# Changing a minibinder against a DUF4232 protein, residue by residue

A phenylalanine on a β-strand is the landmark of this site, offering its ring to both of the binder's first two helices. Around it lie other hydrophobic side chains, along with charged arginines and glutamates. The target is a DUF4232 domain-containing protein from an uncultured Jatrophihabitans species, and the binder is a helical minibinder of 63 residues.

Target sequence: MSSAAPRSTCTNVTVRVIRGSAAQGIEFAALQFSNAGKKACELYGYPMATLRLQGKQIGTPAQPATTATSAMKLAPGGTAESRLVDYVSCQAPLSDSVRVVVPGSTIHTVRPAQLRACVLRVGKLGQPE

Starting binder: SSEEAFNEVLRLLKLAAGNEKLIQKIMDKYDGVFDVQYRKDMRRERASSAYRRERERERRRGN

Here is the predicted structure of the unmutated complex.
């Protein structure tokens, strides 16, 4: 049985979703997590990302793209980024938003995002592009 | 080339149509190919976004 408590120490996090281009059924987005606090903090794990339409969840939450350990220390104002990949392998409806949960945390937000929830993957935390 | 690798993965995904487990395995196996393409795409988006912000500032000045 793994730990039941969040492991991340960041308590003041802003979330941004930045859409990339789409090509032949592949859509990219960046999930960015910025430390808005005054002290350095750490993020552990993978974010959760779930597409929504008109207040209702569509599809299942995005799966981690790897089994690698995901962790990143953020100075005040620092930003971690997770790659969101959407492969549209079905005729899913187009979302109007995405609910994003900060890695290893209960902090969440809903952000505008137009994606189709057939196969979603979230990546290990890394430096922004 | 990285573009050739990405296009090959897209062909594999199309061949796996209707087989969700196989699609997931392909995406897992070729995660590195998606990472390379993602980085290219997001760099392009950043450059394009900077251009749009500059045009918006010009419009606010009445031009």
């Amino acid at each position: 049985m793994s730990s039941a408590a969040p492991r991340s120490t960041c308590t003041n996090v802003t979330v941004r979703v930045i859409r990339g281009s789409a090509a032949q059924g592949i859509e990219f987005a960046a999930l960015q997590f910025s430390n808005a606090g005054k002290k350095a903090c750490e993020l552990y794990g993978y974010p959760m990302a779930t597409l929504r339409l008109q207040g209702k969840q569509i599809g299942t939450p995005a799966q981690p793209a790897t089994t690698a350990t995901s962790a990143m220390k953020l100075a005040p104002g620092g930003t971690a980024e997770s790659r969101l990949v959407d492969y549209v392998s079905c005729q899913a409806p187009l979302s109007d938003s995405v609910r994003v949960v900060v890695p290893g945390s209960t902090i969440h937000t809903v952000r505008p995002a137009q994606l189709r929830a057939c196969v979603l993957r979230v990546g290990k935390l890394g430096q922004p592009e | 080339s990285s573009e050739e690798a990405f296009n090959e993965v897209l062909r594999l995904l199309k061949l796996a149509a209707g087989n969700e487990k196989l699609i997931q395995k392909i995406m897992d196996k070729y995660d590195g190919v998606f990472d390379v393409q993602y980085r290219k795409d997001m760099r392009r988006e950043r450059a394009s976004s900077a251009y749009r912000r500059e045009r918006e500032r010009e419009r606010r000045r009445g031009n």

All structures and outcomes here are computed, with each verdict drawn from a predicted interface and none from an experiment. Each variant is built on, and compared with, the best design so far, called the template.

At the start, helix 2 supplies most of the interface. Binder F34, Q37, Y38 and D41 gather around target F28, while binder I23 and M27 lie against target Y87 and V119. Binder aspartates pair with target R83 and R121, and binder arginines meet the target's last residue, E129.

## 1. R39→Y

Predicted affinity is far lower with R39→Y. In the template, this helix 2 arginine rests against target E129 and forms a salt bridge with it. Tyrosine has no positive charge to offer the glutamate, which may explain the loss, although the variant cannot be placed reliably enough to show its contacts.

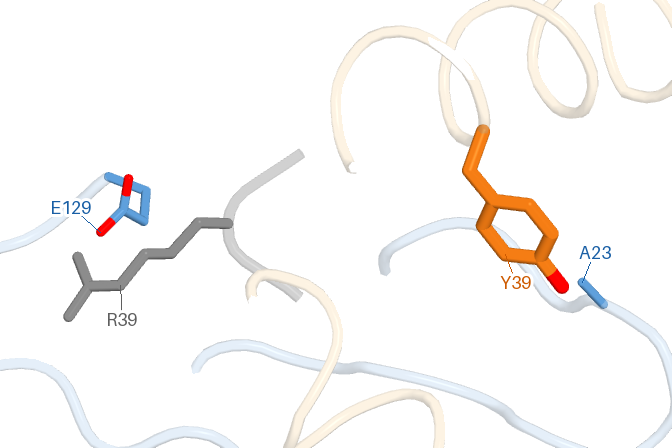
R39→Y is overlaid on the template's pose near target A23 and E129, with the old side chain gray, the new one orange and target residues blue. Dashes in these pictures mark polar contacts in a single prediction; the description keeps to bonds found in a majority of the models.

## 2. I23→Q/M42→Q

The pair I23→Q/M42→Q lowers predicted affinity sharply and leaves the binding mode uncertain. These helix 2 positions cover separate patches: I23 touches target Y87 and V119, and M42 touches target I18, A30 and E129. A polar amide is probably a poor match for such largely hydrophobic surfaces, but either change could be responsible.

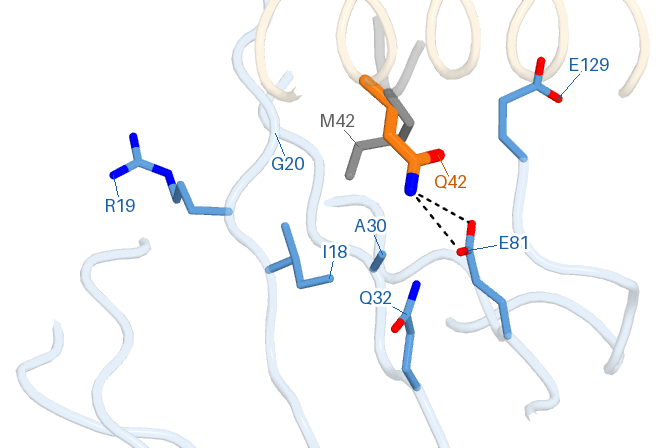
M42→Q is shown with target residues including I18, A30 and E129.

## 3. L10→A/Q37→V/Y38→I

With L10→A/Q37→V/Y38→I, predicted affinity is again much lower. In the template, L10 of helix 1 meets target Q24 and I26, and Q37 leans on target F28. Binder Y38 lies across target F28, A30 and R83 and hydrogen bonds to E81. Isoleucine has neither its ring nor its hydroxyl, a plausible cost, but with three changes and no dependable model the blame cannot be divided.

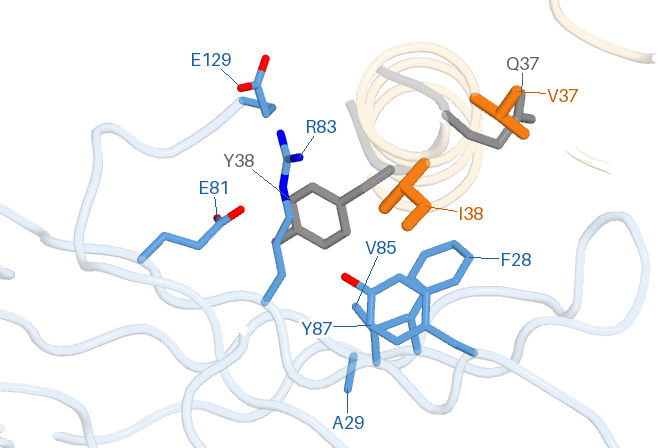
Y38→I and Q37→V appear with target residues including F28, E81 and R83.

## 4. D35→Y/R43→Y

Introducing two tyrosines, D35→Y/R43→Y, brings a large fall in predicted affinity. Both original helix 2 residues form salt bridges, D35 with target R83 and R43 with target E129. No convincing complex emerges for the variant. Neutral, bulky rings presumably fail to replace one or both charge pairs.

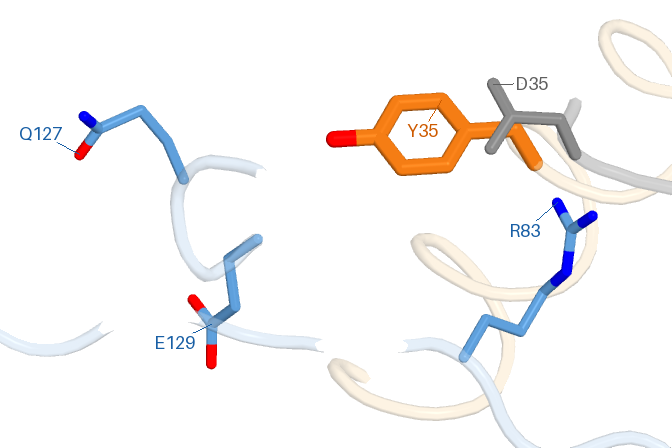
D35→Y is drawn with target R83, Q127 and E129.

## 5. D41→V/E45→K/R46→Y

Predicted affinity is higher for D41→V/E45→K/R46→Y, which becomes the template. All three changes sit late in helix 2. V41 keeps the contact with target F28 and exchanges S21 for G20, while K45 settles against target I18, which E45 only grazed.

Binder R46 had hydrogen bonded to the backbone of target E129. Y46 still touches E129, adds target I18 and E81, and hydrogen bonds to Q32 and E81. In helix 3, Y51 also reaches target I18, while R55 comes near the similarly charged target R16. Better coverage of I18 and the new hydrogen bonds may account for the gain, though no single change is isolated.

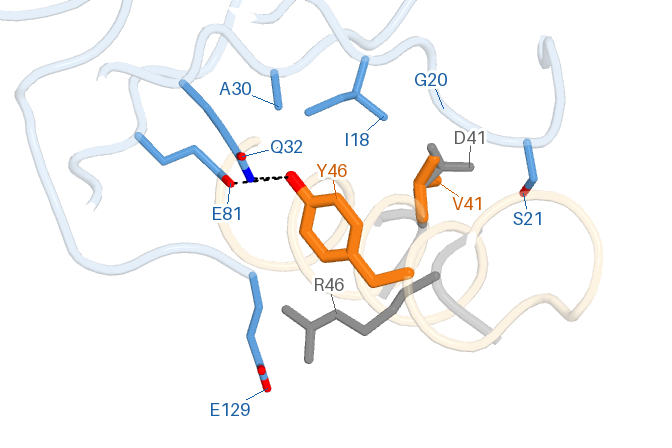
R46→Y and D41→V are shown among target I18, G20, S21, Q32, E81 and E129.

## 6. E20→S/F34→Y/E58→I

Combining E20→S/F34→Y/E58→I makes predicted affinity far lower. Binder position 20 has no lasting contact in either form, and position 58 merely brushes the target, at R16 before and G77 after. The clearest shift is in helix 2, where F34 touches target I26 but Y34 touches Y87. An added hydroxyl may be awkward in this hydrophobic patch, though the other changes could contribute.

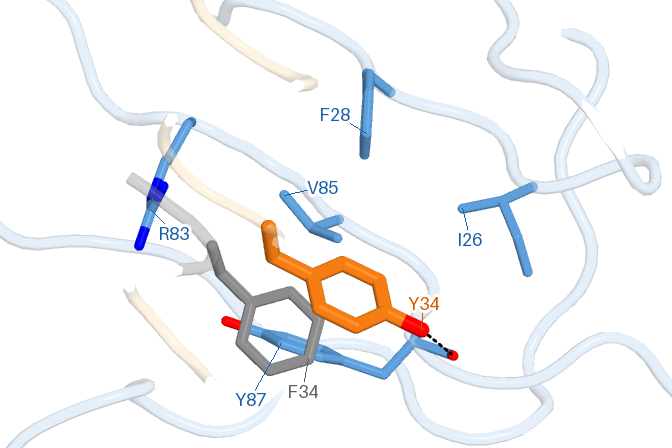
F34→Y is pictured with target I26, F28, R83, V85 and Y87.

## 7. M27→I

M27→I leaves predicted affinity about the same, so the template keeps methionine. Either side chain reaches target Y87 from helix 2. Elsewhere, binder N7 gains a hydrogen bond to target Q24, binder Q24 gains one to the backbone of target A65, and binder F6 trades target F28 for A22. The position seems to accept either hydrophobic shape, and the extra hydrogen bonds bring no net benefit.

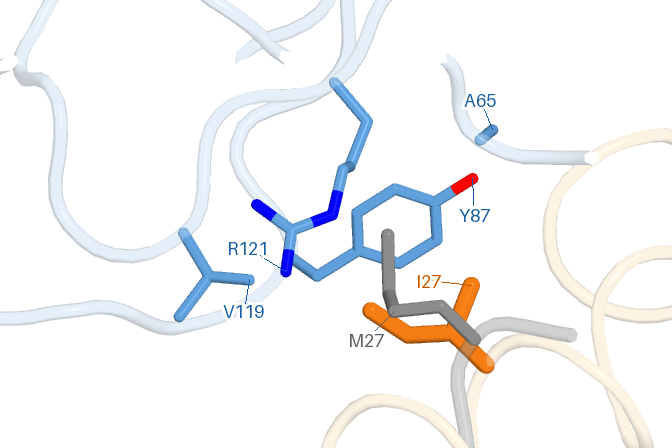
M27→I appears with target A65, Y87, V119 and R121.

## 8. Y38→R

The single change Y38→R gives much lower predicted affinity, with no trustworthy placement of the binder. Arginine might in principle pair with target E81, but it removes the ring that covers target F28, A30 and R83, and it would put a positive charge beside R83. Both effects could matter, and the result fits the loss seen when isoleucine occupied this position.

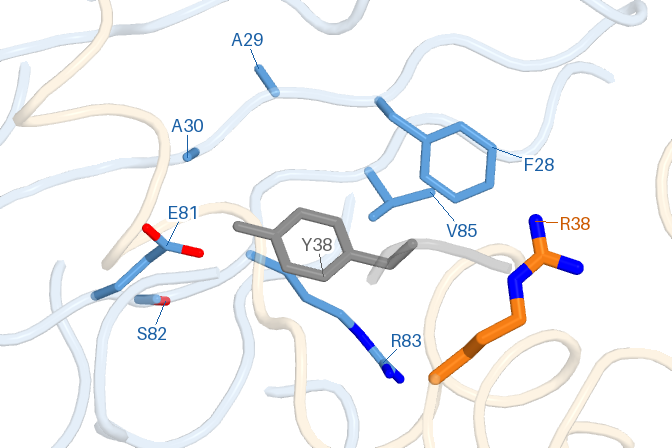
Y38→R is overlaid on the template's pose, with target F28, A30, E81 and R83 among the residues drawn.

## 9. Q24→W/V41→T

Q24→W/V41→T raises predicted affinity, and both changes enter the template. Early in helix 2, binder Q24 hardly reached target R121, whereas the larger tryptophan lies against target Q63, V119 and R121. T41 retains target G20 and F28 and adds S21. Threonine resembles valine in shape but has a hydroxyl, which may suit the border between an aromatic ring and a polar loop. This variant alone cannot say which change helps.

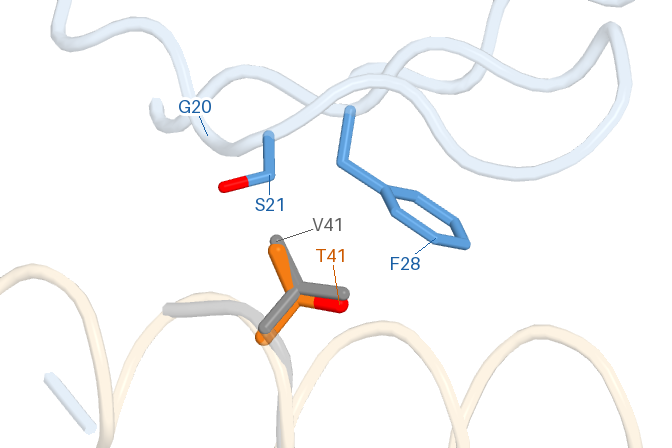
V41→T is shown with target G20, S21 and F28.

## 10. R43→L/E58→V

Predicted affinity drops steeply with R43→L/E58→V, and the modelled complex becomes unreliable. Leucine cannot preserve the salt bridge from binder R43 to target E129, while E58 in helix 3 had only a glancing contact with target R16. The lost bridge is the likelier cause, as variant 4 also removes it, but neither variant changes R43 alone.

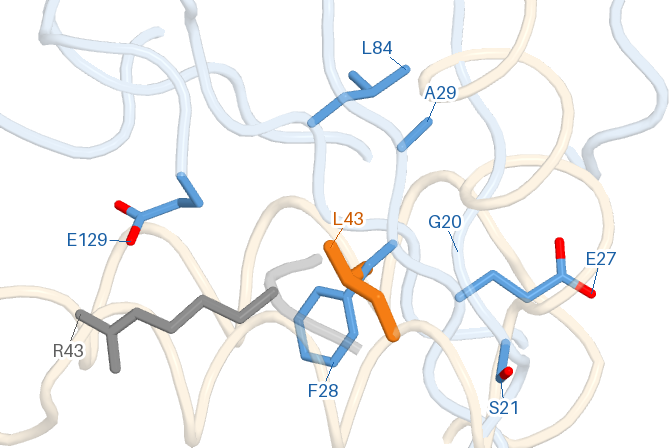
R43→L is overlaid on the template's pose, with target residues including S21, F28 and E129.

## 11. L13→M/R39→N

For L13→M/R39→N, predicted affinity is far lower. Methionine in helix 1 touches target Y87, as leucine did. N39 still lies against target E129 but forms no salt bridge. Other packing shifts too: binder M42 loses target E129, F34 loses target I26, and M27 moves from target Y87 to V85. Taken with variant 1, this suggests that position 39 needs its charge and that contact alone is insufficient.

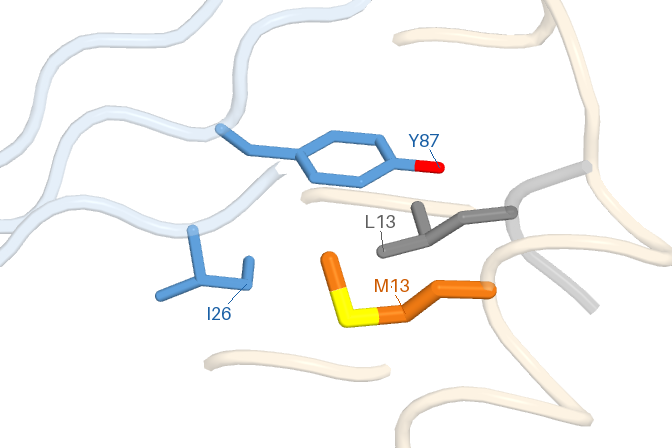
L13→M is drawn with target I26 and Y87.

## 12. W24→A

W24→A yields higher predicted affinity and is carried forward. Alanine gives up the tryptophan's packing and only skims target V119 and R121. Meanwhile binder L13 gains target I26, I23 gains target V119 and M27 gains target V85, although F6 loses target I26. Removing bulk may let the neighboring side chains seat better. It also hints, without proving, that threonine supplied the benefit in variant 9.

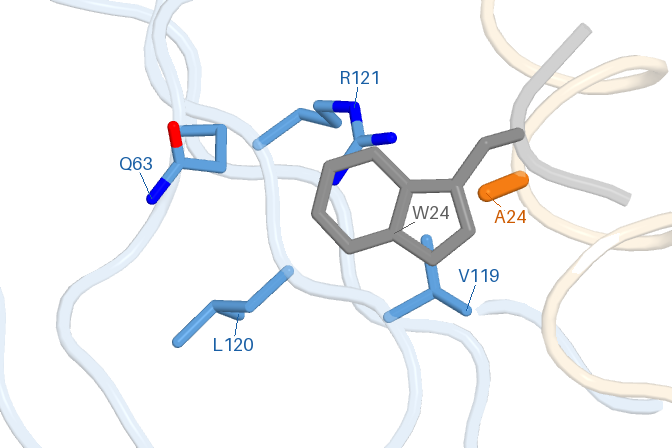
W24→A appears with target Q63, V119, L120 and R121.

## 13. I23→V/S49→P

There is little difference in predicted affinity with I23→V/S49→P, and the template stays. Valine is one carbon smaller than isoleucine yet still meets target Y87 and V119. Position 49, in helix 3, makes no persistent contact as serine or proline. Binder L10 loses target I26 without evident cost.

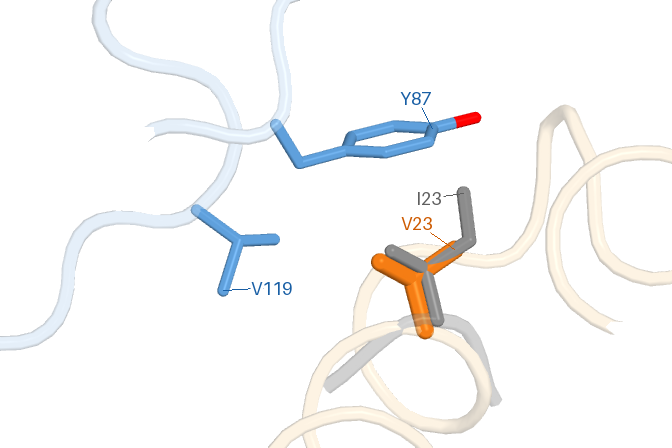
I23→V is shown with target Y87 and V119.

## 14. I23→V

On its own, I23→V also leaves predicted affinity essentially unchanged and is not retained. The contacts with target Y87 and V119 survive. Comparison with variant 13 suggests that the proline was roughly neutral too, perhaps because it sits near the start of a helix, where proline is least disruptive.

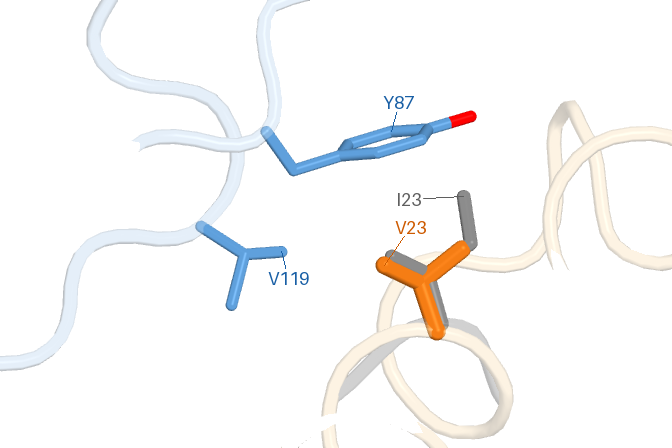
The lone change I23→V is drawn beside target Y87 and V119.

## 15. R52→Q

Predicted affinity is lower after R52→Q. Neither residue at this helix 3 position holds a steady contact with the target, and the only new contact is between binder F6 and target I26. The contacts do not explain this result.

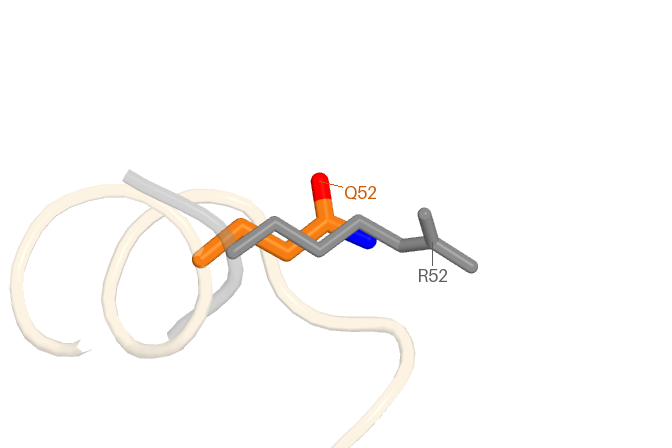
R52→Q is shown with no target residue near enough to draw.

## 16. Y46→F

Removing one hydroxyl through Y46→F makes predicted affinity far lower. The template's tyrosine lies against target I18, E81 and E129 and hydrogen bonds to Q32 and E81. Phenylalanine keeps the ring but cannot make those bonds, and the variant has no well-defined binding mode. This tightly controlled comparison points to the hydrogen bonds as a major support of the interface.

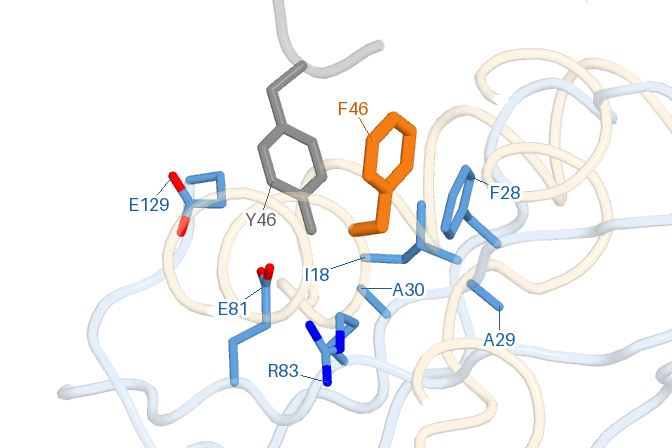
Y46→F is overlaid on the template's pose, with target residues including I18, E81 and E129.

## 17. I23→A

Predicted affinity holds about level with I23→A, so isoleucine remains. The alanine keeps target Y87 but loses V119. Nearby, binder E20 picks up target C90 and V119, and the backbone of binder G18 hydrogen bonds to target Y87. These adjustments may compensate for the smaller side chain.

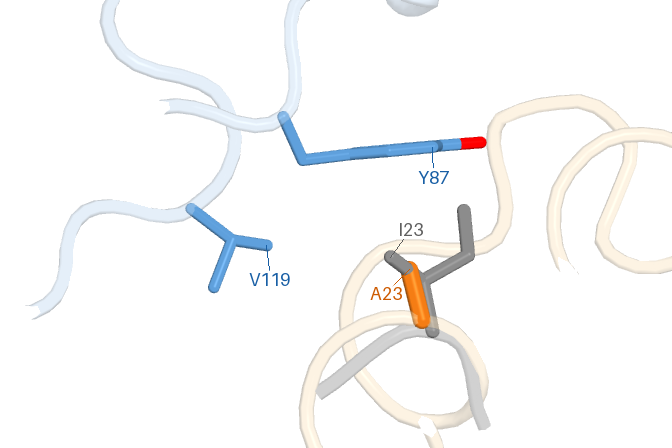
I23→A appears with target Y87 and V119.

## The final design and what the target wants

The best design overall is variant 12: SSEEAFNEVLRLLKLAAGNEKLIAKIMDKYDGVFDVQYRKTMRRKYASSAYRRERERERRRGN

Relative to the start it carries Q24→A/D41→T/E45→K/R46→Y, all in helix 2. Its predicted affinity is far higher, and its interface is modelled with confidence.

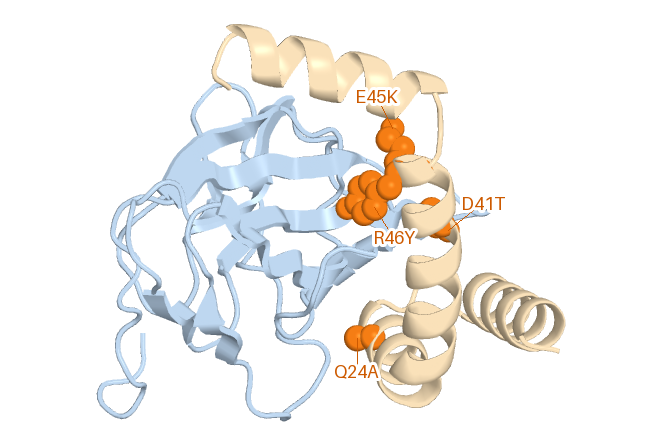
The final complex has the target in pale blue, the binder in pale orange and the side chains that differ from the start as orange spheres.

The predictions favor two binder tyrosines that combine packing with hydrogen bonding. Y38 covers target F28 and bonds to E81, while Y46 covers target I18 and bonds to Q32 and E81. They also favor arginines at binder positions 39 and 43, facing target E129, with the more direct evidence for 39. Binder D28 pairs with target R121, and D31 and D35 with target R83, though none of these aspartates is tested alone.

Hydrophobic residues at binder positions 10, 13, 23, 27, 34 and 42 complete much of the surface. Position 23 tolerates valine or alanine, and 27 tolerates isoleucine. At 24 the predictions prefer alanine to tryptophan, despite its weaker contact. T41 and K45 belong to favorable combinations, with their separate contributions unresolved.

The clearest things to avoid, by these predictions, are arginine at 38, loss of the charge at 39 and loss of the hydroxyl at 46. Glutamine at 52 is also disfavored, for no visible reason. Added polarity at 34 or 42 and neutral residues at 35 or 43 are suspect, although that evidence comes only from combined changes.